# Nanobody variants against UPF0145 protein DI628_01160

The target is the UPF0145 protein DI628_01160 from Pseudomonadota.

Target sequence: MLMITTNSVEGYRIRKYGPLVASEVVMGTNLFRDFFAKVRDVVGGRSGAFQEALKDARELVLQEMQEQAVAEGCNAVIGIDLDYGEISGGDKTMLLVAAQGTAVFIEPM

Starting nanobody, numbered sequentially along the chain: QVQLVESGGGLVQAGGSLRLSCAASGNISIIYKMGWYRQTPGSQRELVATIGIDRRIGAGNTNYVDSVKGRFTISGDNAKNTVYLQMSSLKPEDTAVYYCNLENLIYPPGEDYDYWGQGTQVTVSS

Predicted structure:
């Protein structure tokens, strides 16, 4: 399914506007240090393992949004916005990964 | 939702060995941690061993409580989503209910990140 941040797709028209679709996951940042030595490595200011975990979280969010769009009879999600936020409570720090977009049905012009 | 199924507990003589198994199923994240904890009546649940797992590349770091180092080994089998605790040179002090635990790294906000098994009794007689 086409998942894009723009409000339109070149060469296509929107036949149907579906609802807003949204999804969120959390990532327990404490668990990284328990898992792999690579989580502690900093190359150019970032760990490669942390970047892969962020990619995994983002892919899960997008997959859920796609499933919502399919359930609404849509074939694309446009206007996608991704947000990252820190959640802290007690001894735990978590990263929120959230996204929203508009489900649409597009067809070639 | 994650389900944990423990097995392998029982009665064993001091100096003997047991192998505990914990099979996990359900919505397990690509990166997660599993472990074994134990509890005697009237005491807090104590960490025994943990293992980090990435389903793409396998087992990561292990950790053990000092009292079991050199006697217990935690390992994982990615093909079966199962972790094992090999217990050797067992002592009467190891008698406890052993609980399997799983913690997901990545999960939906409305879901729990940690899950517990029902526990399996290990009894070490002198």
């Amino acid at each position: 399914m086409l998942m894009i941040t723009t409000n339109s797709v070149e060469g296509y028209r929107i036949r149907k506007y579906g609802p807003l679709v949204a999804s969120e996951v959390v990532m327990g940042t404490n668990l990284f240090r328990d898992f792999f030595a690579k989580v502690r490595d900093v190359v150019g200011g970032r760990s490669g393992a942390f970047q892969e975990a962020l990619k995994d979280a983002r892919e899960l969010v997008l997959q859920e949004m796609q499933e919502q769009a399919v359930a609404e009879g849509c074939n694309a999600v446009i206007g996608i916005d991704l947000d990252y936020g820190e959640i802290s409570g007690g001894d735990k720090t978590m990263l929120l990964v959230a996204a929203q977009g508009t489900a649409v049905f597009i067809e070639p012009m | 939702q994650v389900q944990l199924v423990e097995s392998g507990g029982g009665l064993v003589q001091a100096g003997g060995s047991l192998r505990l198994s914990c099979a996990a199923s359900g919505n397990i994240s690509i990166i997660y941690k599993m472990g074994w904890y134990r509890q005697t009546p009237g005491s807090q649940r104590e960490l025994v061993a943990t293992i980090g797992i990435d389903r793409r590349i396998g087992a990561g770091n292990t950790n053990y409580v000092d009292s079991v180092k050199g006697r217990f080994t935690i390992s994982g089998d990615n093909a079966k989503n199962t972790v094992y605790l090999q217990m050797s040179s067992l002592k009467p002090e190891d008698t406890a209910v052993y609980y399997c635990n799983l913690e997901n790294l990545i999960y939906p906000p409305g879901e729990d990140y940690d899950y517990w098994g029902q526990g399996t009794q290990v009894t070490v007689s002198s």

All structures and binding outcomes here are computer predictions, not measurements.

## K33P

Problem: Lys33 lies in CDR1 of the starting binder, which has no reliably modelled position on the target. K33P would impair predicted recognition. True?

Solution: True, predicted recognition is impaired. The variant has no reliable position either, so contacts cannot explain the result. The starting design remains the current lead.

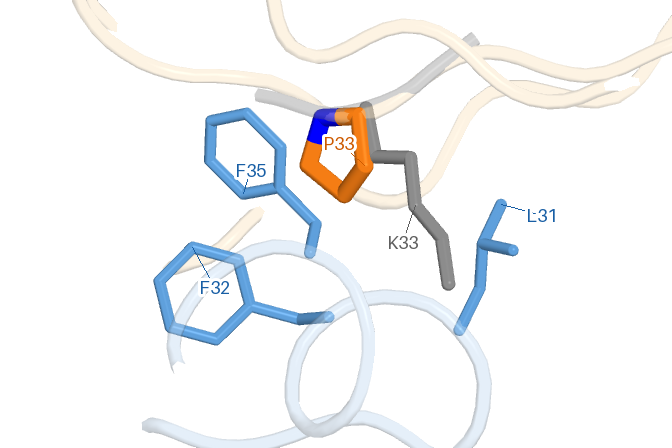
K33P near target Leu31, Phe32 and Phe35, with the old binder laid onto the new pose, the old side chain gray, the new one orange and target residues blue. Only one of the repeated predictions is pictured each time, with dashes for its possible hydrogen bonds; some don't hold up in repeat predictions, and the text doesn't count them.

## I30F+P108F

Problem: The binder's Ile30 in CDR1 and Pro108 in CDR3 have no dependable contacts to assess. How does I30F+P108F alter predicted recognition?

Solution: Predicted recognition improves, and this variant becomes the current lead. The binder now settles into a defined position, with Phe30 against target Asp56 and Phe108 against target Val25 and Glu64. Added nonpolar surface may help anchor it, though neither edit can be credited alone.

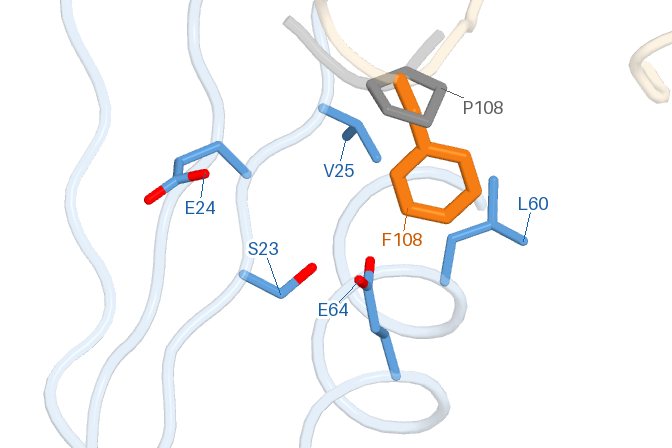
P108F beside target Val25, Leu60 and Glu64.

## R56H+Y107I

Problem: The binder's Arg56, in CDR2, forms salt bridges with target Glu52 and Asp56. Its Tyr107, in CDR3, rests on target Val26 and shares a backbone hydrogen bond with it. Evaluate R56H+Y107I: better, worse or equivalent in prediction?

Solution: A far worse predicted binder, with no dependable placement. Histidine is shorter than arginine and mostly neutral, while isoleucine lacks tyrosine's ring. Either loss could be responsible, and both edits are dropped.

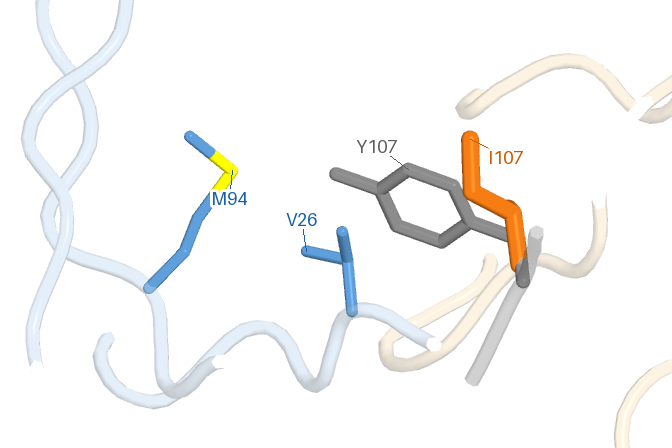
Y107I near target Val26 and Met94, with the variant laid onto the earlier design's pose.

## P109V

Problem: Pro109, in the binder's CDR3, touches Glu24 and Val26 on a target strand. Is predicted binding worse or better with P109V?

Solution: Neither; predicted binding is about the same. Valine has the backbone NH that proline lacks, and it makes a backbone hydrogen bond with target Glu24. It touches target Glu24 and Val25, while binder Phe108 gains target Leu60. The new bond apparently is not enough, and Pro109 stays.

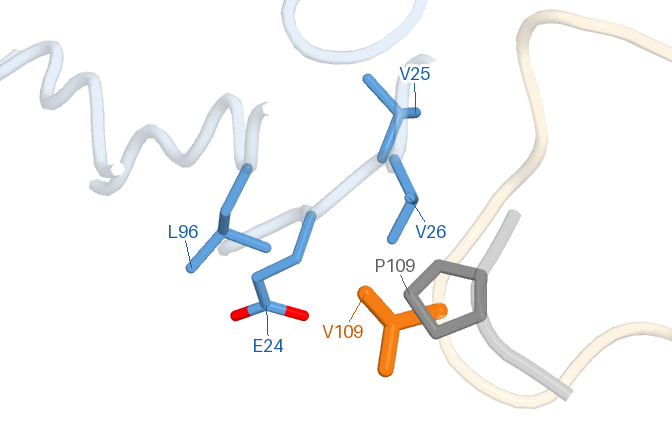
P109V beside target Glu24, Val25 and Val26.

## Y107L

Problem: Binder Tyr107 meets target Val26 through both packing and a backbone hydrogen bond. Is it true, as my colleague thinks, that Y107L is predicted to bind more poorly than the current lead?

Solution: Yes, predicted binding is far poorer, and the binder loses its defined position. Leucine could make the same backbone bond, so tyrosine's broad aromatic side chain probably matters, as it may have with Y107I. Tyr107 is kept.

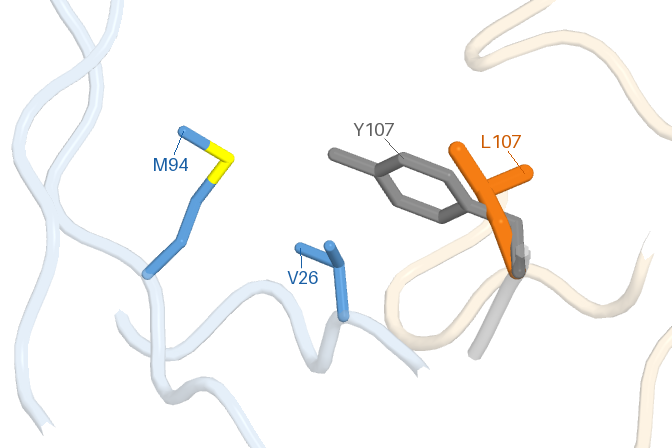
Y107L near target Val26 and Met94, with the variant laid onto the earlier design's pose.

## N104S+F108M

Problem: In the binder's CDR3, Asn104 has no consistent target contact, while Phe108 lies against target Val25 and Glu64. N104S+F108M would impair predicted recognition. True?

Solution: True, predicted recognition falls sharply, and no reliable arrangement emerges. Asn104 might support the loop's shape, or the phenylalanine ring might be missed. This variant cannot separate the two, and the current lead stands.

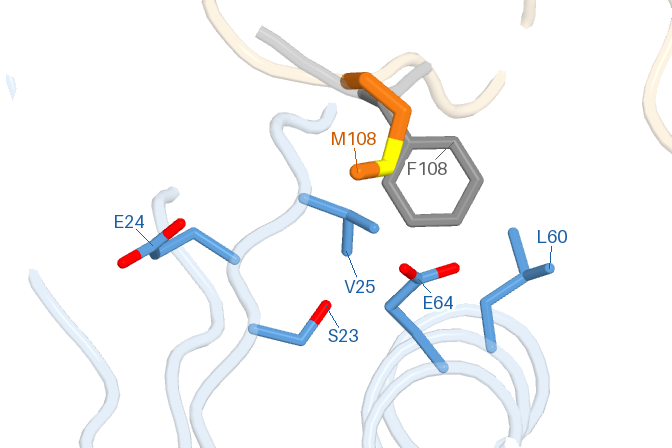
F108M near target Val25, Leu60 and Glu64.

## I106L+F108L

Problem: The binder's Ile106, in CDR3, sits between Val25 and Met27 of the target strand and Ala53 and Ala57 of a target helix. Binder Phe108 touches target Val25 and Glu64. How does I106L+F108L alter predicted recognition?

Solution: Predicted recognition worsens greatly, leaving the placement uncertain. Both positions stay hydrophobic, so shape is a likely issue: leucine branches farther from the backbone than isoleucine and lacks phenylalanine's flat face. Neither edit is isolated here, and neither is kept.

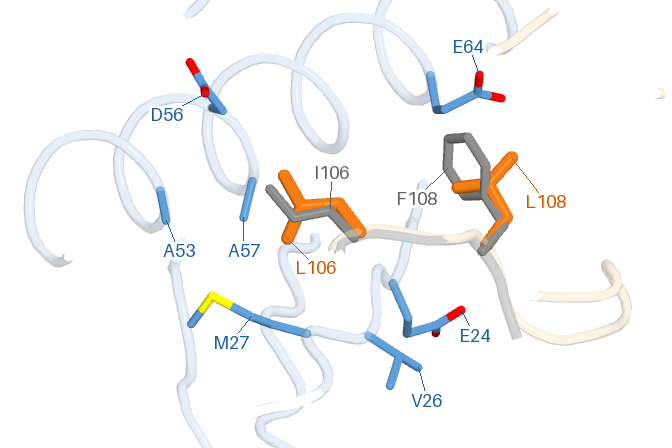
I106L+F108L near target Met27, Ala53, Ala57 and Glu64.

## F108N+P109I

Problem: Binder Phe108 contacts target Val25 and Glu64, and binder Pro109 contacts target Glu24 and Val26. Evaluate F108N+P109I: better, worse or equivalent in prediction?

Solution: A worse predicted binder, so it is set aside. Asn108 hydrogen-bonds to target Glu64, and Ile109 touches target Glu24 and bonds to its backbone. Target Phe35 also trades binder partners, losing Lys33 and Asn61 for Ile31 and Asp54. The new bonds may not repay the lost hydrophobic packing.

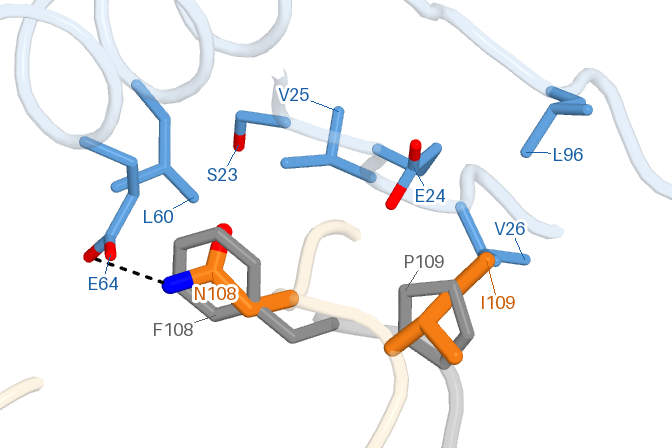
F108N+P109I beside target Glu24, Val25, Val26 and Glu64.

## L105R

Problem: Leu105, in the binder's CDR3, makes a backbone hydrogen bond with target Gly28 and nestles against Gly28, Leu31 and Phe32. Is predicted binding worse or better with L105R?

Solution: Far worse in prediction, with no settled position on the target. A long, charged side chain is probably costly to bury in this nonpolar patch. Leu105 stays.

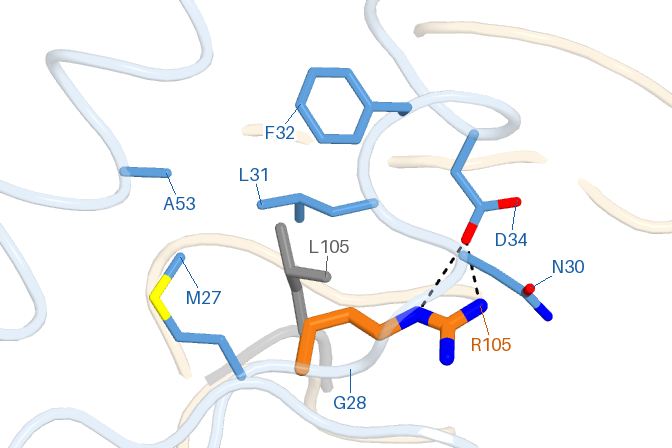
L105R near target Gly28, Leu31 and Phe32.

## T50A

Problem: Thr50, in the binder's CDR2, rests against Phe35 on a target helix. My colleague expects T50A to bind more poorly than the current lead. Does the prediction agree?

Solution: No, it is predicted to bind more strongly and becomes the current lead. Ala50 still touches target Phe35. Binder Leu105 gains target Met27, while binder Glu103 loses a salt bridge with target Lys92. A smaller side chain without a hydroxyl may accommodate the Phe35 ring more comfortably.

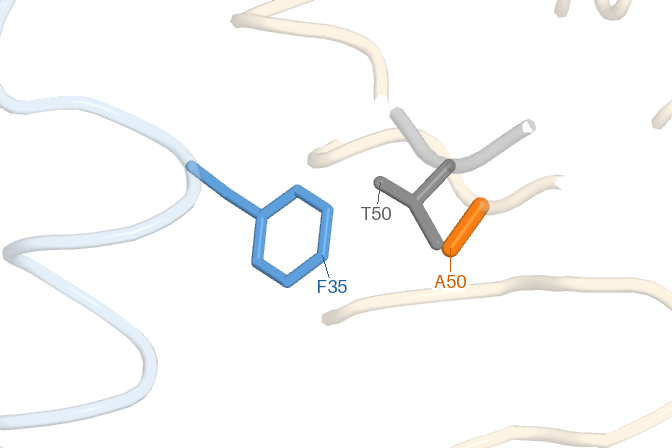
T50A beside target Phe35.

## P109W

Problem: Binder Pro109 now lies against target Glu24, Val25 and Val26. P109W would impair predicted recognition. True?

Solution: Not true; predicted recognition improves, and the edit is carried forward. Trp109 makes a backbone hydrogen bond with target Glu24 and covers Glu24, Val26 and Ile87. Binder Glu103 regains its bridge to target Lys92, while binder Arg56 and Ile106 lose packing with target Glu52 and Val25, respectively. Valine made the same backbone bond without benefit, so the large ring probably supplies the advantage.

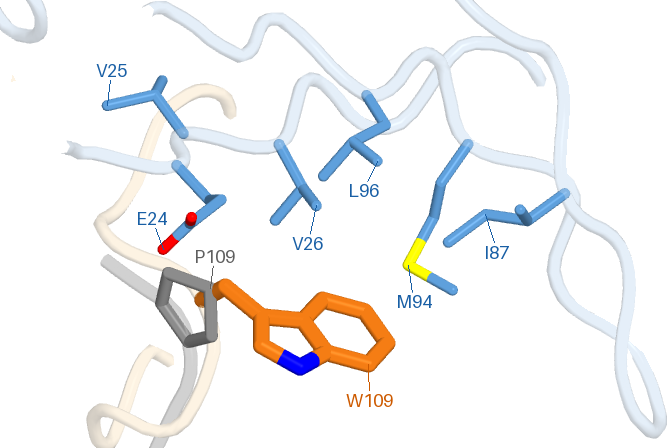
P109W beside target Glu24, Val26 and Ile87.

## I31K

Problem: Ile31, in the binder's CDR1, touches target Phe32 and Phe36. How does I31K alter predicted recognition?

Solution: Predicted recognition improves, giving a new current lead. Lys31 keeps contact with target Phe36 and forms a salt bridge with target Glu52. Lysine probably suits this boundary because it carries a charged tip on a nonpolar stem. Elsewhere in the binder, Asn61 bonds to the backbone of target Ala37, Ile106 regains target Val25, and Asp54 comes close to the like-charged target Glu52.

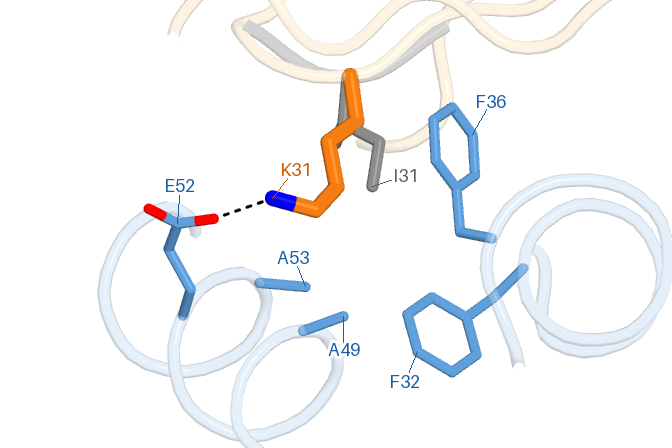
I31K beside target Phe32, Phe36 and Glu52.

## F108L

Problem: Binder Phe108 now spans target Val25, Leu60 and Glu64. Evaluate F108L alone: better, worse or equivalent in prediction?

Solution: A roughly equivalent predicted binder, so Phe108 stays. Leu108 keeps target Leu60 and Glu64, although both it and binder Ile106 lose target Val25. A ring seems dispensable here. That casts suspicion on I106L in the earlier pair, though the lead has changed since.

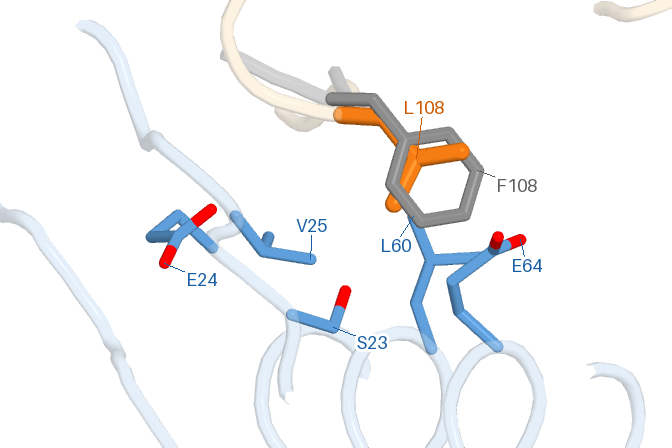
F108L beside target Val25, Leu60 and Glu64.

## D54H

Problem: Asp54, in the binder's CDR2, sits close to target Glu52, and both are negatively charged. Is predicted binding worse or better with D54H?

Solution: Far worse in prediction, and the binder can no longer be placed reliably. The target contacts do not explain this, since removing a repulsion ought to help. Aspartate might shape CDR2 or orient nearby positive side chains. Asp54 is kept.

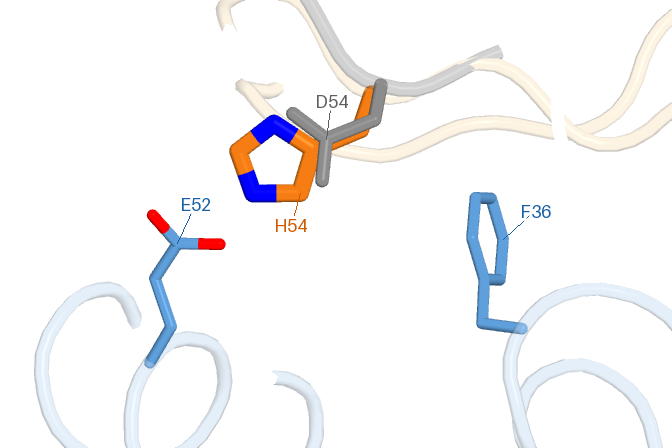
D54H near target Phe36 and Glu52, with the variant laid onto the earlier design's pose.

## F108M

Problem: Binder Phe108 touches target Val25, Leu60 and Glu64. Is my colleague justified in expecting F108M alone to bind more poorly than the current lead?

Solution: No, predicted binding is comparable, and the current lead is unchanged. Met108 keeps target Leu60 and Glu64, and binder Tyr113 gains a hydrogen bond to target Lys92. Another sizeable hydrophobic residue apparently serves here. N104S becomes the likelier cause of the earlier pair's decline, although that arose in a different lead.

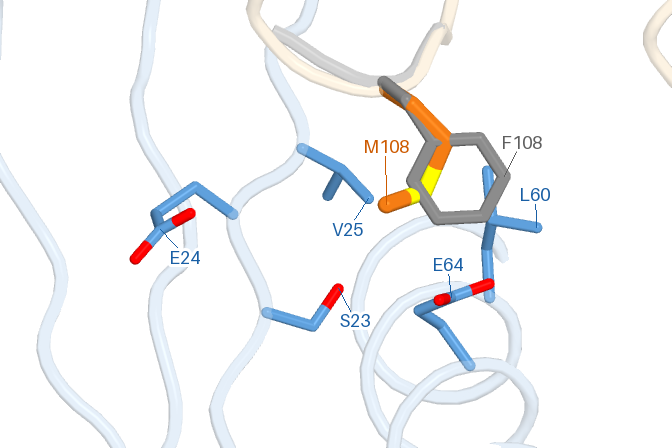
F108M beside target Val25, Leu60 and Glu64.

## G52Y

Problem: Gly52, in the binder's CDR2, only grazes target Phe35 and Phe36. G52Y would impair predicted recognition. True?

Solution: True, predicted recognition is greatly impaired, and Gly52 stays. Tyr52 rests on target Asp34, and binder Tyr113 bonds to target Lys92. However, binder Lys31 loses target Phe36 and its salt bridge to Glu52, while binder Lys33 loses target Leu31. The bulky ring probably crowds a spot where glycine lets the target helix approach.

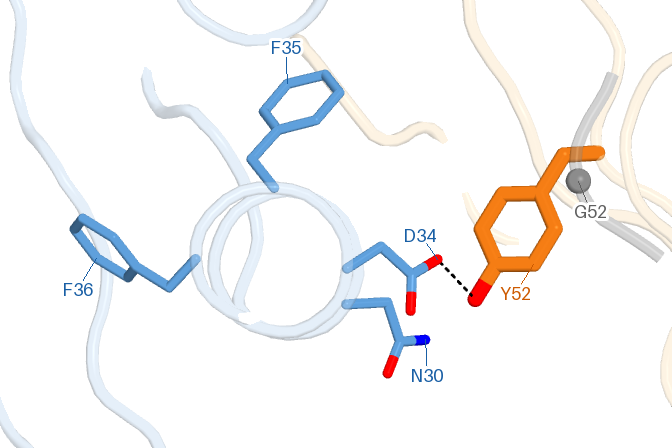
G52Y near target Asp34, Phe35 and Phe36.

## L105V+F108I

Problem: Binder Leu105 touches target Met27, Leu31 and Phe32 and makes a backbone hydrogen bond with Gly28. Binder Phe108 touches target Val25, Leu60 and Glu64. How does L105V+F108I alter predicted recognition?

Solution: Predicted recognition worsens, and both edits are dropped. Val105 keeps the backbone bond but swaps target Met27 for Phe36, while Ile108 loses target Val25. Binder Lys31 gains target Ala53, and binder Ile106 loses target Val25 and Asp56. Two smaller side chains branched near the backbone may loosen the fit of CDR3, though their separate effects are unknown.

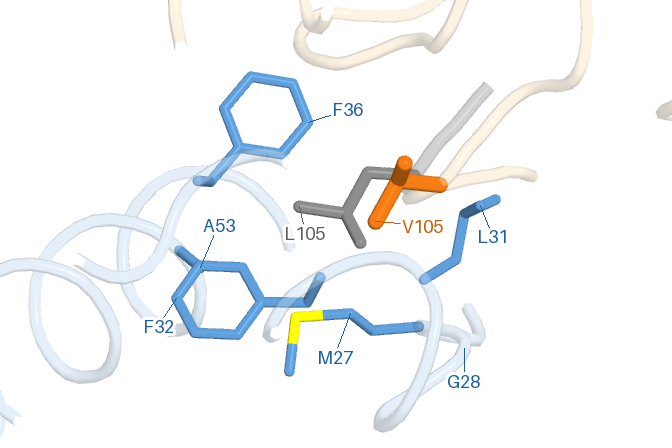
L105V near target Met27, Leu31, Phe32 and Phe36.

## F30I

Problem: Phe30, in the binder's CDR1, leans on target Asp56. Evaluate F30I, which restores the starting residue: better, worse or equivalent in prediction?

Solution: About equivalent in predicted binding, so Phe30 stays. Ile30 also touches target Asp56. Binder Leu105 gains target Phe36, binder Asn61 loses its bond to the backbone of target Asp34, and binder Ile106 loses target Ala53. The ring seems unnecessary in this lead, hinting that P108F mattered more when the two arrived together.

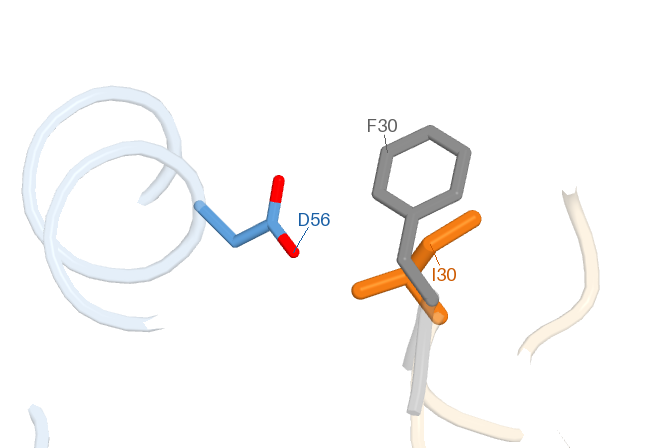
F30I beside target Asp56.

## The best design and what the target wants

The best design carries I30F+I31K+T50A+P108F+P109W. It is predicted to bind far better than the starting nanobody, with a confidently modelled interface.

Final sequence: QVQLVESGGGLVQAGGSLRLSCAASGNISFKYKMGWYRQTPGSQRELVAAIGIDRRIGAGNTNYVDSVKGRFTISGDNAKNTVYLQMSSLKPEDTAVYYCNLENLIYFWGEDYDYWGQGTQVTVSS

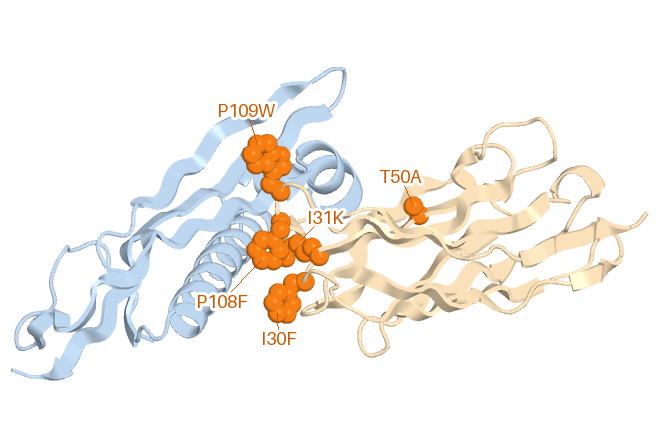
The final complex, with the target pale blue, the binder pale orange and side chains that differ from the start as orange spheres.

The predictions favor a CDR3 that runs along the target strand, with binder residues 105, 107 and 109 making backbone hydrogen bonds to target Gly28, Val26 and Glu24. Side chains matter too: leucine at 105, tyrosine at 107, tryptophan at 109 and probably isoleucine at 106. Position 108 accepts phenylalanine, leucine or methionine against target Leu60 and Glu64.

Around target Phe35 and Phe36, the predictions favor small binder residues, Ala50 and Gly52, with Lys33 and the framework's Asn61 and Asn63 also touching Phe35. The acidic target residues suit positive partners: binder Lys31 pairs with Glu52, and binder Arg56 with Glu52 and Asp56. Binder position 30 takes phenylalanine or isoleucine.

In the binder, the predictions argue against arginine at 105, an aliphatic replacement for Tyr107, bulk at 52 and proline at 33. They also favor keeping Asp54 and, more tentatively, Asn104, whose value their target contacts do not explain.